# Changing a nanobody against toxin ParE1/3/4

The target is toxin ParE1/3/4 from Phyllobacterium.

Target sequence: MNYRILFHPRAEQDLIDLHRYIQESAGTVRALAYLSAIKAFCMSLATFPERGTVRDDIMQGIRIIGFKRTVSVAFLVKSDTVLILGVFYGGRNIAHDTFEDRD

Starting nanobody, numbered sequentially along the chain: QVQLVESGGGVVQPGRSLRLSCAASGFTSSNNRMGWYRQAPGKQRELVASIDILSLFINYADSVKGRFTISRDNSKNTMYLQMNSLKPEDTAVYYCAKLNDRNFNYVDYWGQGTQVTVSS

Predicted starting complex, target first:
Amino acid sequence: MNYRILFHPRAEQDLIDLHRYIQESAGTVRALAYLSAIKAFCMSLATFPERGTVRDDIMQGIRIIGFKRTVSVAFLVKSDTVLILGVFYGGRNIAHDTFEDRD
Amino acid sequence: QVQLVESGGGVVQPGRSLRLSCAASGFTSSNNRMGWYRQAPGKQRELVASIDILSLFINYADSVKGRFTISRDNSKNTMYLQMNSLKPEDTAVYYCAKLNDRNFNYVDYWGQGTQVTVSS
Repeated sequence: MNYRILFHPRAEQDLIDLHRYIQESAGTVRALAYLSAIKAFCMSLATFPERGTVRDDIMQGIRIIGFKRTVSVAFLVKSDTVLILGVFYGGRNIAHDTFEDRD
Repeated sequence: QVQLVESGGGVVQPGRSLRLSCAASGFTSSNNRMGWYRQAPGKQRELVASIDILSLFINYADSVKGRFTISRDNSKNTMYLQMNSLKPEDTAVYYCAKLNDRNFNYVDYWGQGTQVTVSS
């Protein structure tokens, strides 16, 4: 069963912002390659999307999954859709108010 | 001041190709999601394709998938729509648009439009 992957506009912005952060420190080629890898990882949730840690304390049904130990991806699994709600770099604290305007 | 200027429209036979261009200027936001919309006579304006500033998130209407390709060249501040295998039902005024950064269902700025007519 393949789920449709949708990015919330704020999650797209998270990736755009991360690109700028990495570009400033490591250059354009490395930044784009890294963001492309994150996007490909998110797209892989189209199959077997019930992965990661369920964090109902943050938002009912939200799942958090790590990528390369440096990025956290927050997402919801609906009937035929995976909604990517956020992409967070480093040890950023992810709390209830992080997602108040994302779903 | 935001300006969106389309070009490349015209009259072509079915099965032929056209390439639309949109020269853009005046944006101040960090996320410059842009798109092509079209409006056929008597119909509502509809999204054809959209693309983000990094070309990472590209969407197409089902009716154009496989035939149309959206792209952008940020060094020229220009977005393109390559339209292949054109059909009479593609006849419309095509508009360049800058989408709202927080809600892609809304358009912040429109171009003036360019006519595409597909007929024998």

Every structure and binding outcome described here is a computed prediction, not a measurement.

## Mutant 1: N31Y, L54V and F57Q

Q: True or false: compared with the starting design, N31Y, L54V and F57Q alter predicted binding very little.

A: False; predicted binding deteriorates sharply. In the starting nanobody, N31 in CDR1 hydrogen-bonds to target Q13. In CDR2, L54 rests against target I16 and H19, and F57 against target F7, E12, L15 and K39. The mutant cannot be placed reliably on the target. Lost hydrophobic contact is a plausible cause, but no single change can be blamed. The starting design remains the current lead.

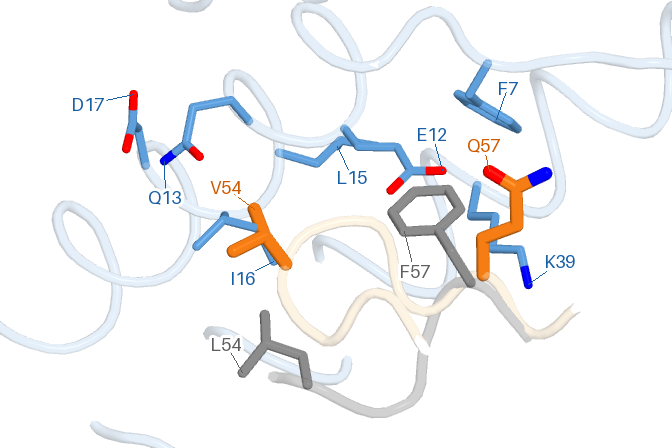
F57Q and L54V overlaid on the earlier pose near target F7, E12, L15, I16 and K39, with old side chains gray, new ones orange and target residues blue. Dashes in these pictures mark polar contacts in a single prediction; a bond that most other predictions lack is treated as absent in the text.

## Mutant 2: F57W

Q: If F57W were adopted, would it be worth keeping for predicted binding?

A: No, modelled binding declines with it. Tryptophan keeps this CDR2 position aromatic, yet the contacts with target F7, E12, L15 and K39 give way to an uncertain placement. Its double ring may be too bulky for the space that phenylalanine occupies. The change is dropped.

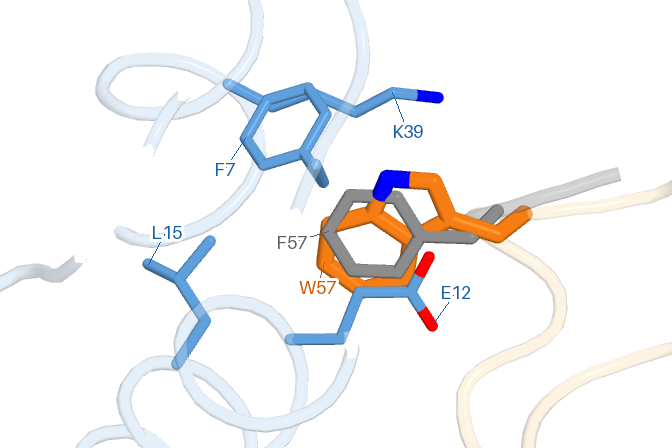
F57W beside target F7, E12, L15 and K39.

## Mutant 3: S30Q

Q: Can S30Q be regarded as beneficial for modelled engagement of the target?

A: No, it is predicted to make little difference. S30 in CDR1 only grazes target Q13, I16 and R20, and the longer glutamine finds no lasting partner. Little seems to be lost or gained, and the current lead keeps serine.

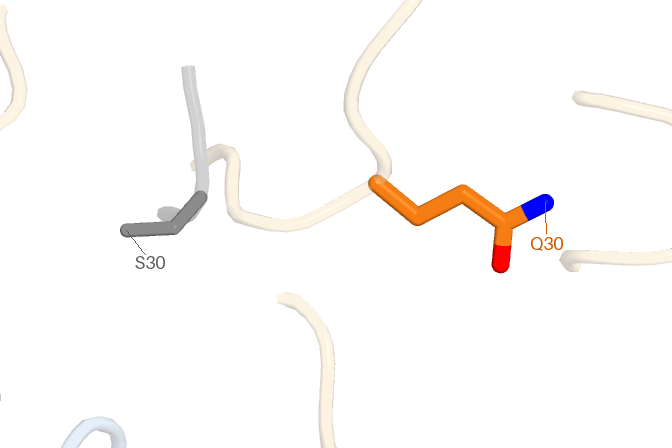
S30Q with the old binder overlaid on the new pose and no target residue close enough to draw.

## Mutant 4: N31S, I53G and F57W

Q: Is the version with N31S, I53G and F57W expected to bind better than the current lead?

A: No, it is predicted to be a far poorer binder. Serine shortens the CDR1 side chain that reaches target Q13, glycine removes the CDR2 side chain lying against target I16, and no dependable binding arrangement emerges. The decline exceeds that of F57W alone, suggesting that one or both of the other changes add harm. None is kept.

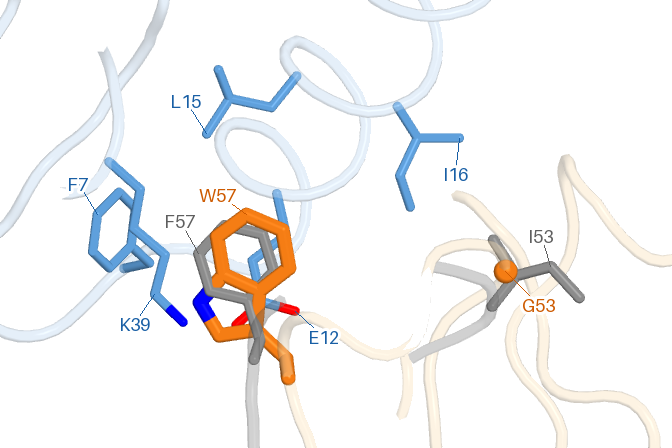
F57W and I53G beside target F7, E12, L15, I16 and K39.

## Mutant 5: R33H

Q: Does R33H compromise predicted recognition of the target?

A: Yes, modelled recognition is severely compromised. R33 in CDR1 forms a salt bridge with E12 on a target helix. Histidine is shorter and mostly uncharged at neutral pH, so it probably cannot maintain that pairing, and the nanobody's position on the target becomes uncertain. Arginine stays.

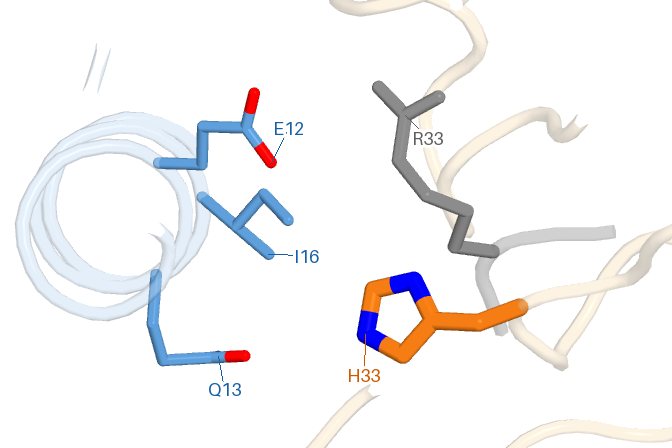
R33H beside target E12, Q13 and I16.

## Mutant 6: D52N, I53L and F57L

Q: Briefly: what do D52N, I53L and F57L do to predicted binding?

A: Together, very little. All three lie in CDR2. Position 52 trades a faint contact with target I16 for one with E12, while leucine at 53 still leans on I16. Binder L57 retains target F7, E12 and K39 but loses L15.

Elsewhere, binder N32 gains contact with target I16 and binder L56 with target S36, while binder N31 loses its hydrogen bond to target Q13. Gains and losses may cancel. The current lead is unchanged.

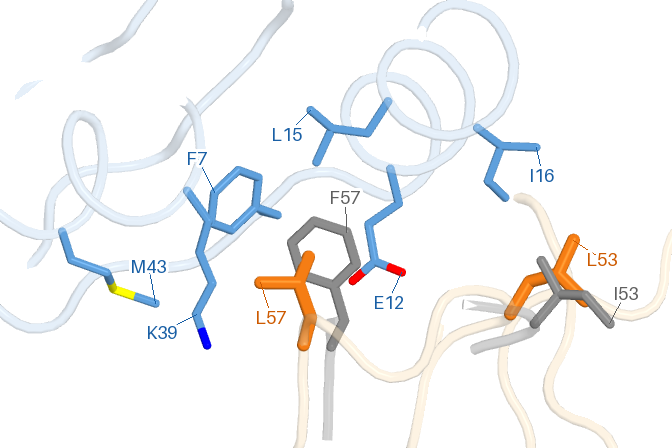
F57L and I53L beside target F7, E12, L15, I16, K39 and M43.

## Mutant 7: R33Y

Q: True or false: compared with the current lead, R33Y alters computed binding very little.

A: False; computed binding falls steeply. Tyrosine is large and can donate a hydrogen bond, but it has no positive charge for a salt bridge to target E12, and no convincing complex results. Together with R33H, this suggests that the position needs arginine's charge and reach. The change is rejected.

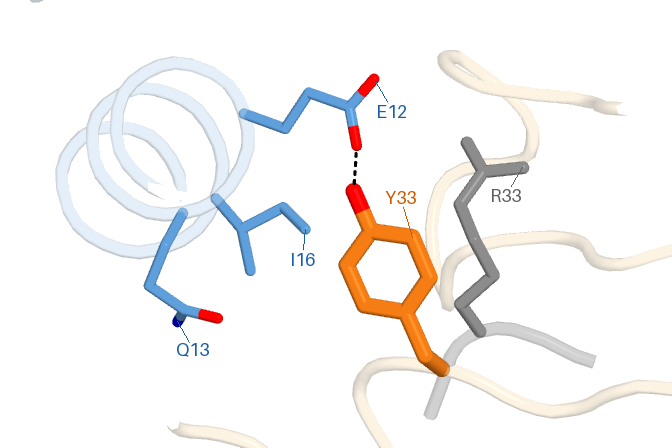
R33Y beside target E12, Q13 and I16.

## Mutant 8: S30W, L54Q and F104W

Q: Would S30W, L54Q and F104W be worth keeping for predicted binding?

A: No, predicted binding declines greatly. In the current lead, F104 in CDR3 lies against target P9 and E12. The mutant enlarges that side chain, adds bulk at the peripheral position 30, and offers polar glutamine to target I16 and H19 in place of leucine. Any of these could disturb the fit, and the modelled complex is too uncertain to tell which. All are dropped.

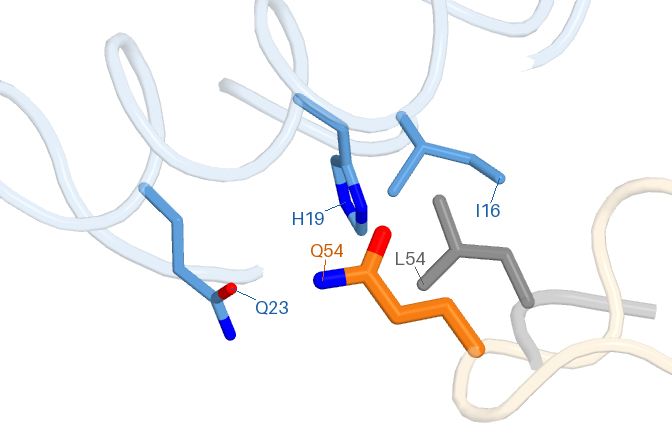
L54Q beside target I16, H19 and Q23.

## Mutant 9: N31K, L54T and R102V

Q: Can N31K, L54T and R102V be regarded as beneficial for modelled engagement?

A: No, the set is predicted to be highly detrimental. Lysine replaces the amide that hydrogen-bonds to target Q13, and threonine offers target I16 and H19 less hydrophobic surface than leucine. R102 in CDR3 only brushes target P9 beforehand, though that does not prove its replacement harmless. The mutant has no trustworthy placement, and the current lead stands.

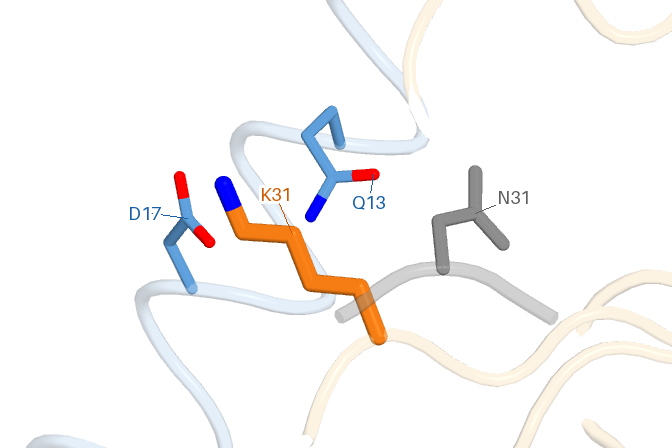
N31K beside target Q13 and D17.

## Mutant 10: L54N, L56Y and F104M

Q: Is the version with L54N, L56Y and F104M a better predicted binder than the current lead?

A: No, it is computed to be much poorer. L56 in CDR2 makes a backbone hydrogen bond to target K39. Tyrosine could keep that bond in principle, but its ring needs more room. Meanwhile, position 54 turns polar beside target I16, and position 104 loses the ring that meets target P9 and E12. The bound arrangement is unresolved, and the effects cannot be separated. None carries forward.

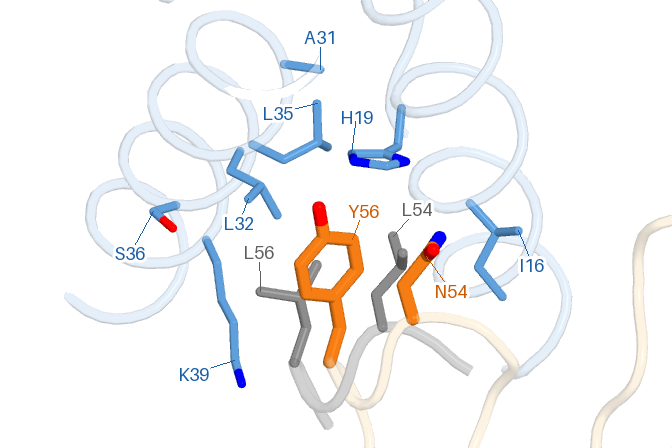
L56Y and L54N near target I16, H19, L35, S36 and K39.

## Mutant 11: R33G, F57M and R102F

Q: Do R33G, F57M and R102F compromise predicted recognition?

A: Yes, predicted recognition suffers badly. Glycine removes the side chain that pairs with target E12, methionine replaces the ring beside target F7, and phenylalanine replaces an arginine near target P9. The nanobody finds no reliable seat. The other changes at 33 suggest that losing the salt bridge could suffice, so this says little about F57M or R102F. All three are discarded.

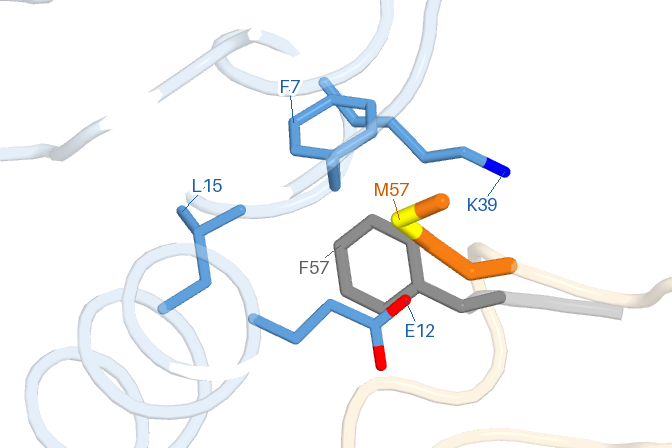
F57M overlaid on the earlier pose beside target F7, E12, L15 and K39.

## Mutant 12: I53T, L54I and N103D

Q: Briefly: how do I53T, L54I and N103D affect predicted binding?

A: They improve it. In CDR2, T53 only skims target I16, where isoleucine made fuller contact. Binder I54 stays hydrophobic and meets target H19, whereas leucine met both I16 and H19. In CDR3, position 103 goes from no lasting contact to a light touch on target P9.

These contacts do not explain the gain, and no single change can take the credit. This mutant becomes the current lead, carrying all three forward.

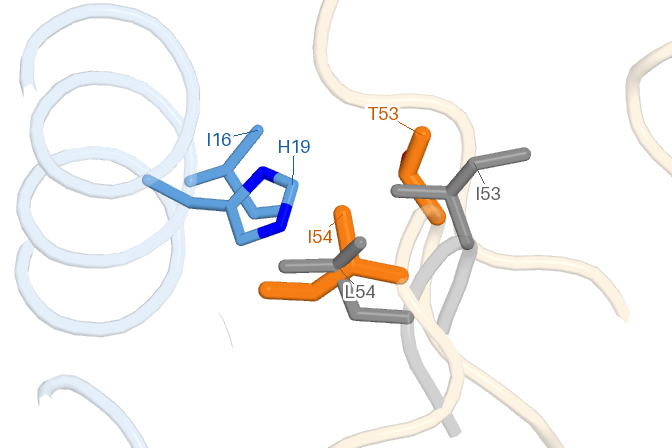
L54I and I53T beside target I16 and H19.

## Mutant 13: F57L

Q: True or false: compared with the current lead, F57L alters predicted binding very little.

A: False; predicted binding improves greatly. Leucine keeps the contacts with target F7, E12 and K39 and gives up L15. Binder N31 also loses its contact with target Q13, including the hydrogen bond, so added contacts do not account for the gain.

A smaller hydrophobic side chain may sit more comfortably where the target's strand meets its helices. The same change brought no net gain alongside D52N and I53L in mutant 6, so its value appears to depend on the surrounding sequence. F57L joins the current lead.

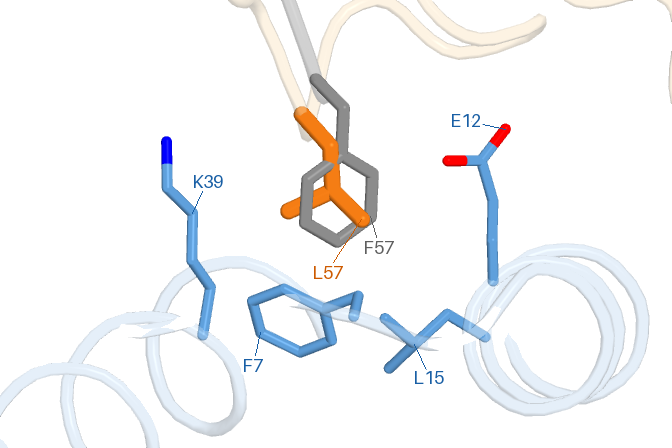
F57L beside target F7, E12, L15 and K39.

## Mutant 14: L56N

Q: If L56N were adopted, would it be worth keeping for modelled binding?

A: No, modelled binding drops sharply. In the current lead, L56 nestles against target L15, L35 and K39, besides making its backbone hydrogen bond to K39. With asparagine, the complex is no longer predicted with confidence. A polar amide probably makes a poor partner for two leucines and the hydrocarbon stretch of a lysine. Leucine stays.

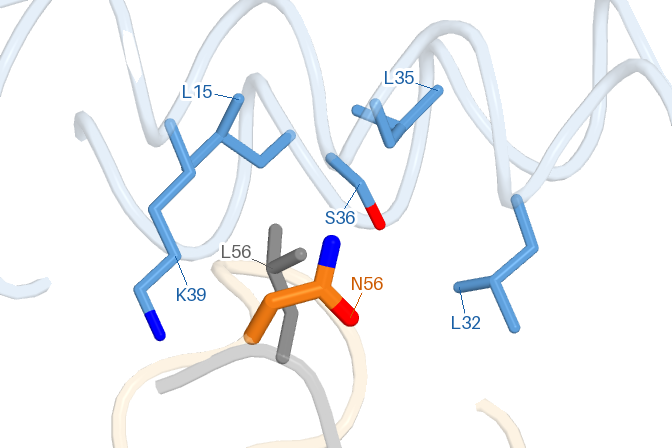
L56N overlaid on the earlier pose beside target L15, L32, L35, S36 and K39.

## Mutant 15: N105D

Q: Can N105D be regarded as beneficial for predicted engagement?

A: No, predicted binding is about the same. Neither asparagine nor aspartate at this CDR3 position keeps in contact with the target, which may be why the added negative charge matters so little. The current lead retains N105.

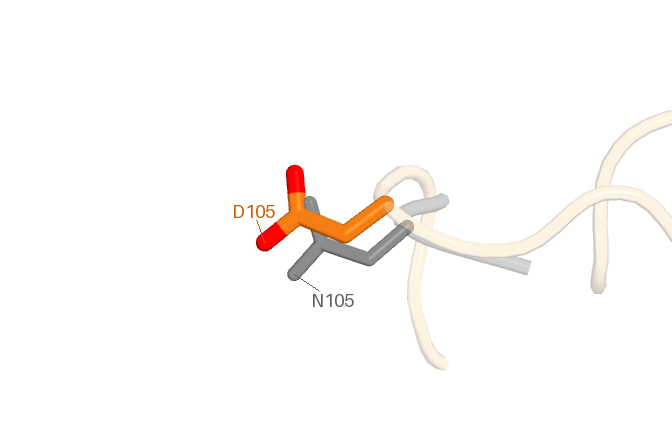
N105D, with no target residue close enough to draw.

## Mutant 16: S29G, S55G and F104I

Q: Is the version with S29G, S55G and F104I expected to bind better than the current lead?

A: No, it is expected to bind far less well. Binder F104 rests on target P9 and E12, whereas isoleucine holds neither. Positions 29 in CDR1 and 55 in CDR2 make no stable target contact before or after.

Aromatic rings often stack well against proline, so losing the ring is a plausible cause. The glycines could also loosen their loops, however, and F104I is not tested alone. None of the changes is kept.

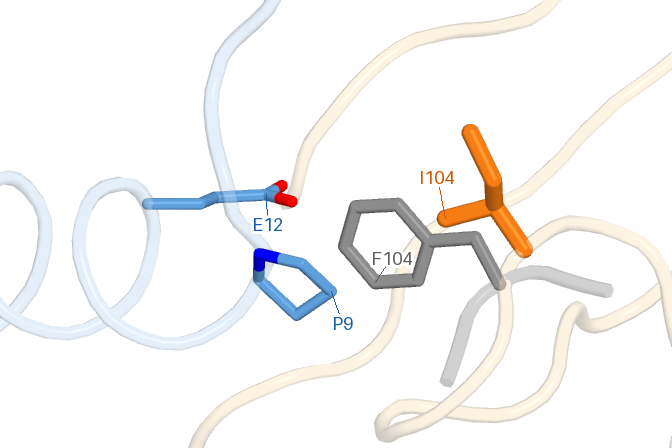
F104I beside target P9 and E12.

## The final design

The best design overall is mutant 13, which carries I53T, L54I, F57L and N103D. It is predicted to bind far better than the starting nanobody, and its interface is modelled with confidence.

Final sequence: QVQLVESGGGVVQPGRSLRLSCAASGFTSSNNRMGWYRQAPGKQRELVASIDTISLLINYADSVKGRFTISRDNSKNTMYLQMNSLKPEDTAVYYCAKLNDRDFNYVDYWGQGTQVTVSS

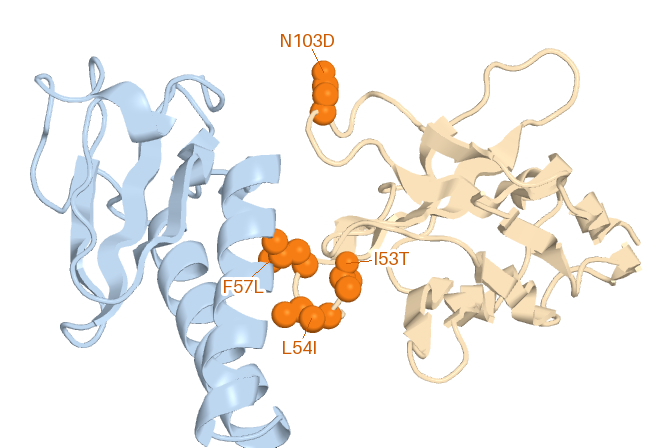
The whole final complex, with the target pale blue, the binder pale orange and side chains that differ from the start as orange spheres.

## What this target wants from a binder

The predictions favor one charged anchor and several hydrophobic contacts on a mostly helical surface. The anchor is binder R33, paired with target E12.

In CDR2, they favor medium-sized aliphatic side chains: I54 against target I16 and H19, L56 against target L15, L35 and K39, and L57 against target F7, E12 and K39. Binder L56 also supplies a backbone hydrogen bond to target K39. In CDR3, they favor keeping F104 against target P9 and E12. The evidence for binder positions 54 and 104 is less direct, since both change only in combinations.

Around this core, binder S30 hydrogen-bonds to target Q13, binder N31 meets target I16, and binder D52 meets target E12. Positions 30 and 105 each tolerate the one polar replacement tried alone.

The predictions argue against losing arginine at 33, putting polar asparagine at 56, or enlarging 57 to tryptophan. More tentatively, they discourage polar residues at 54 and replacements for phenylalanine at 104.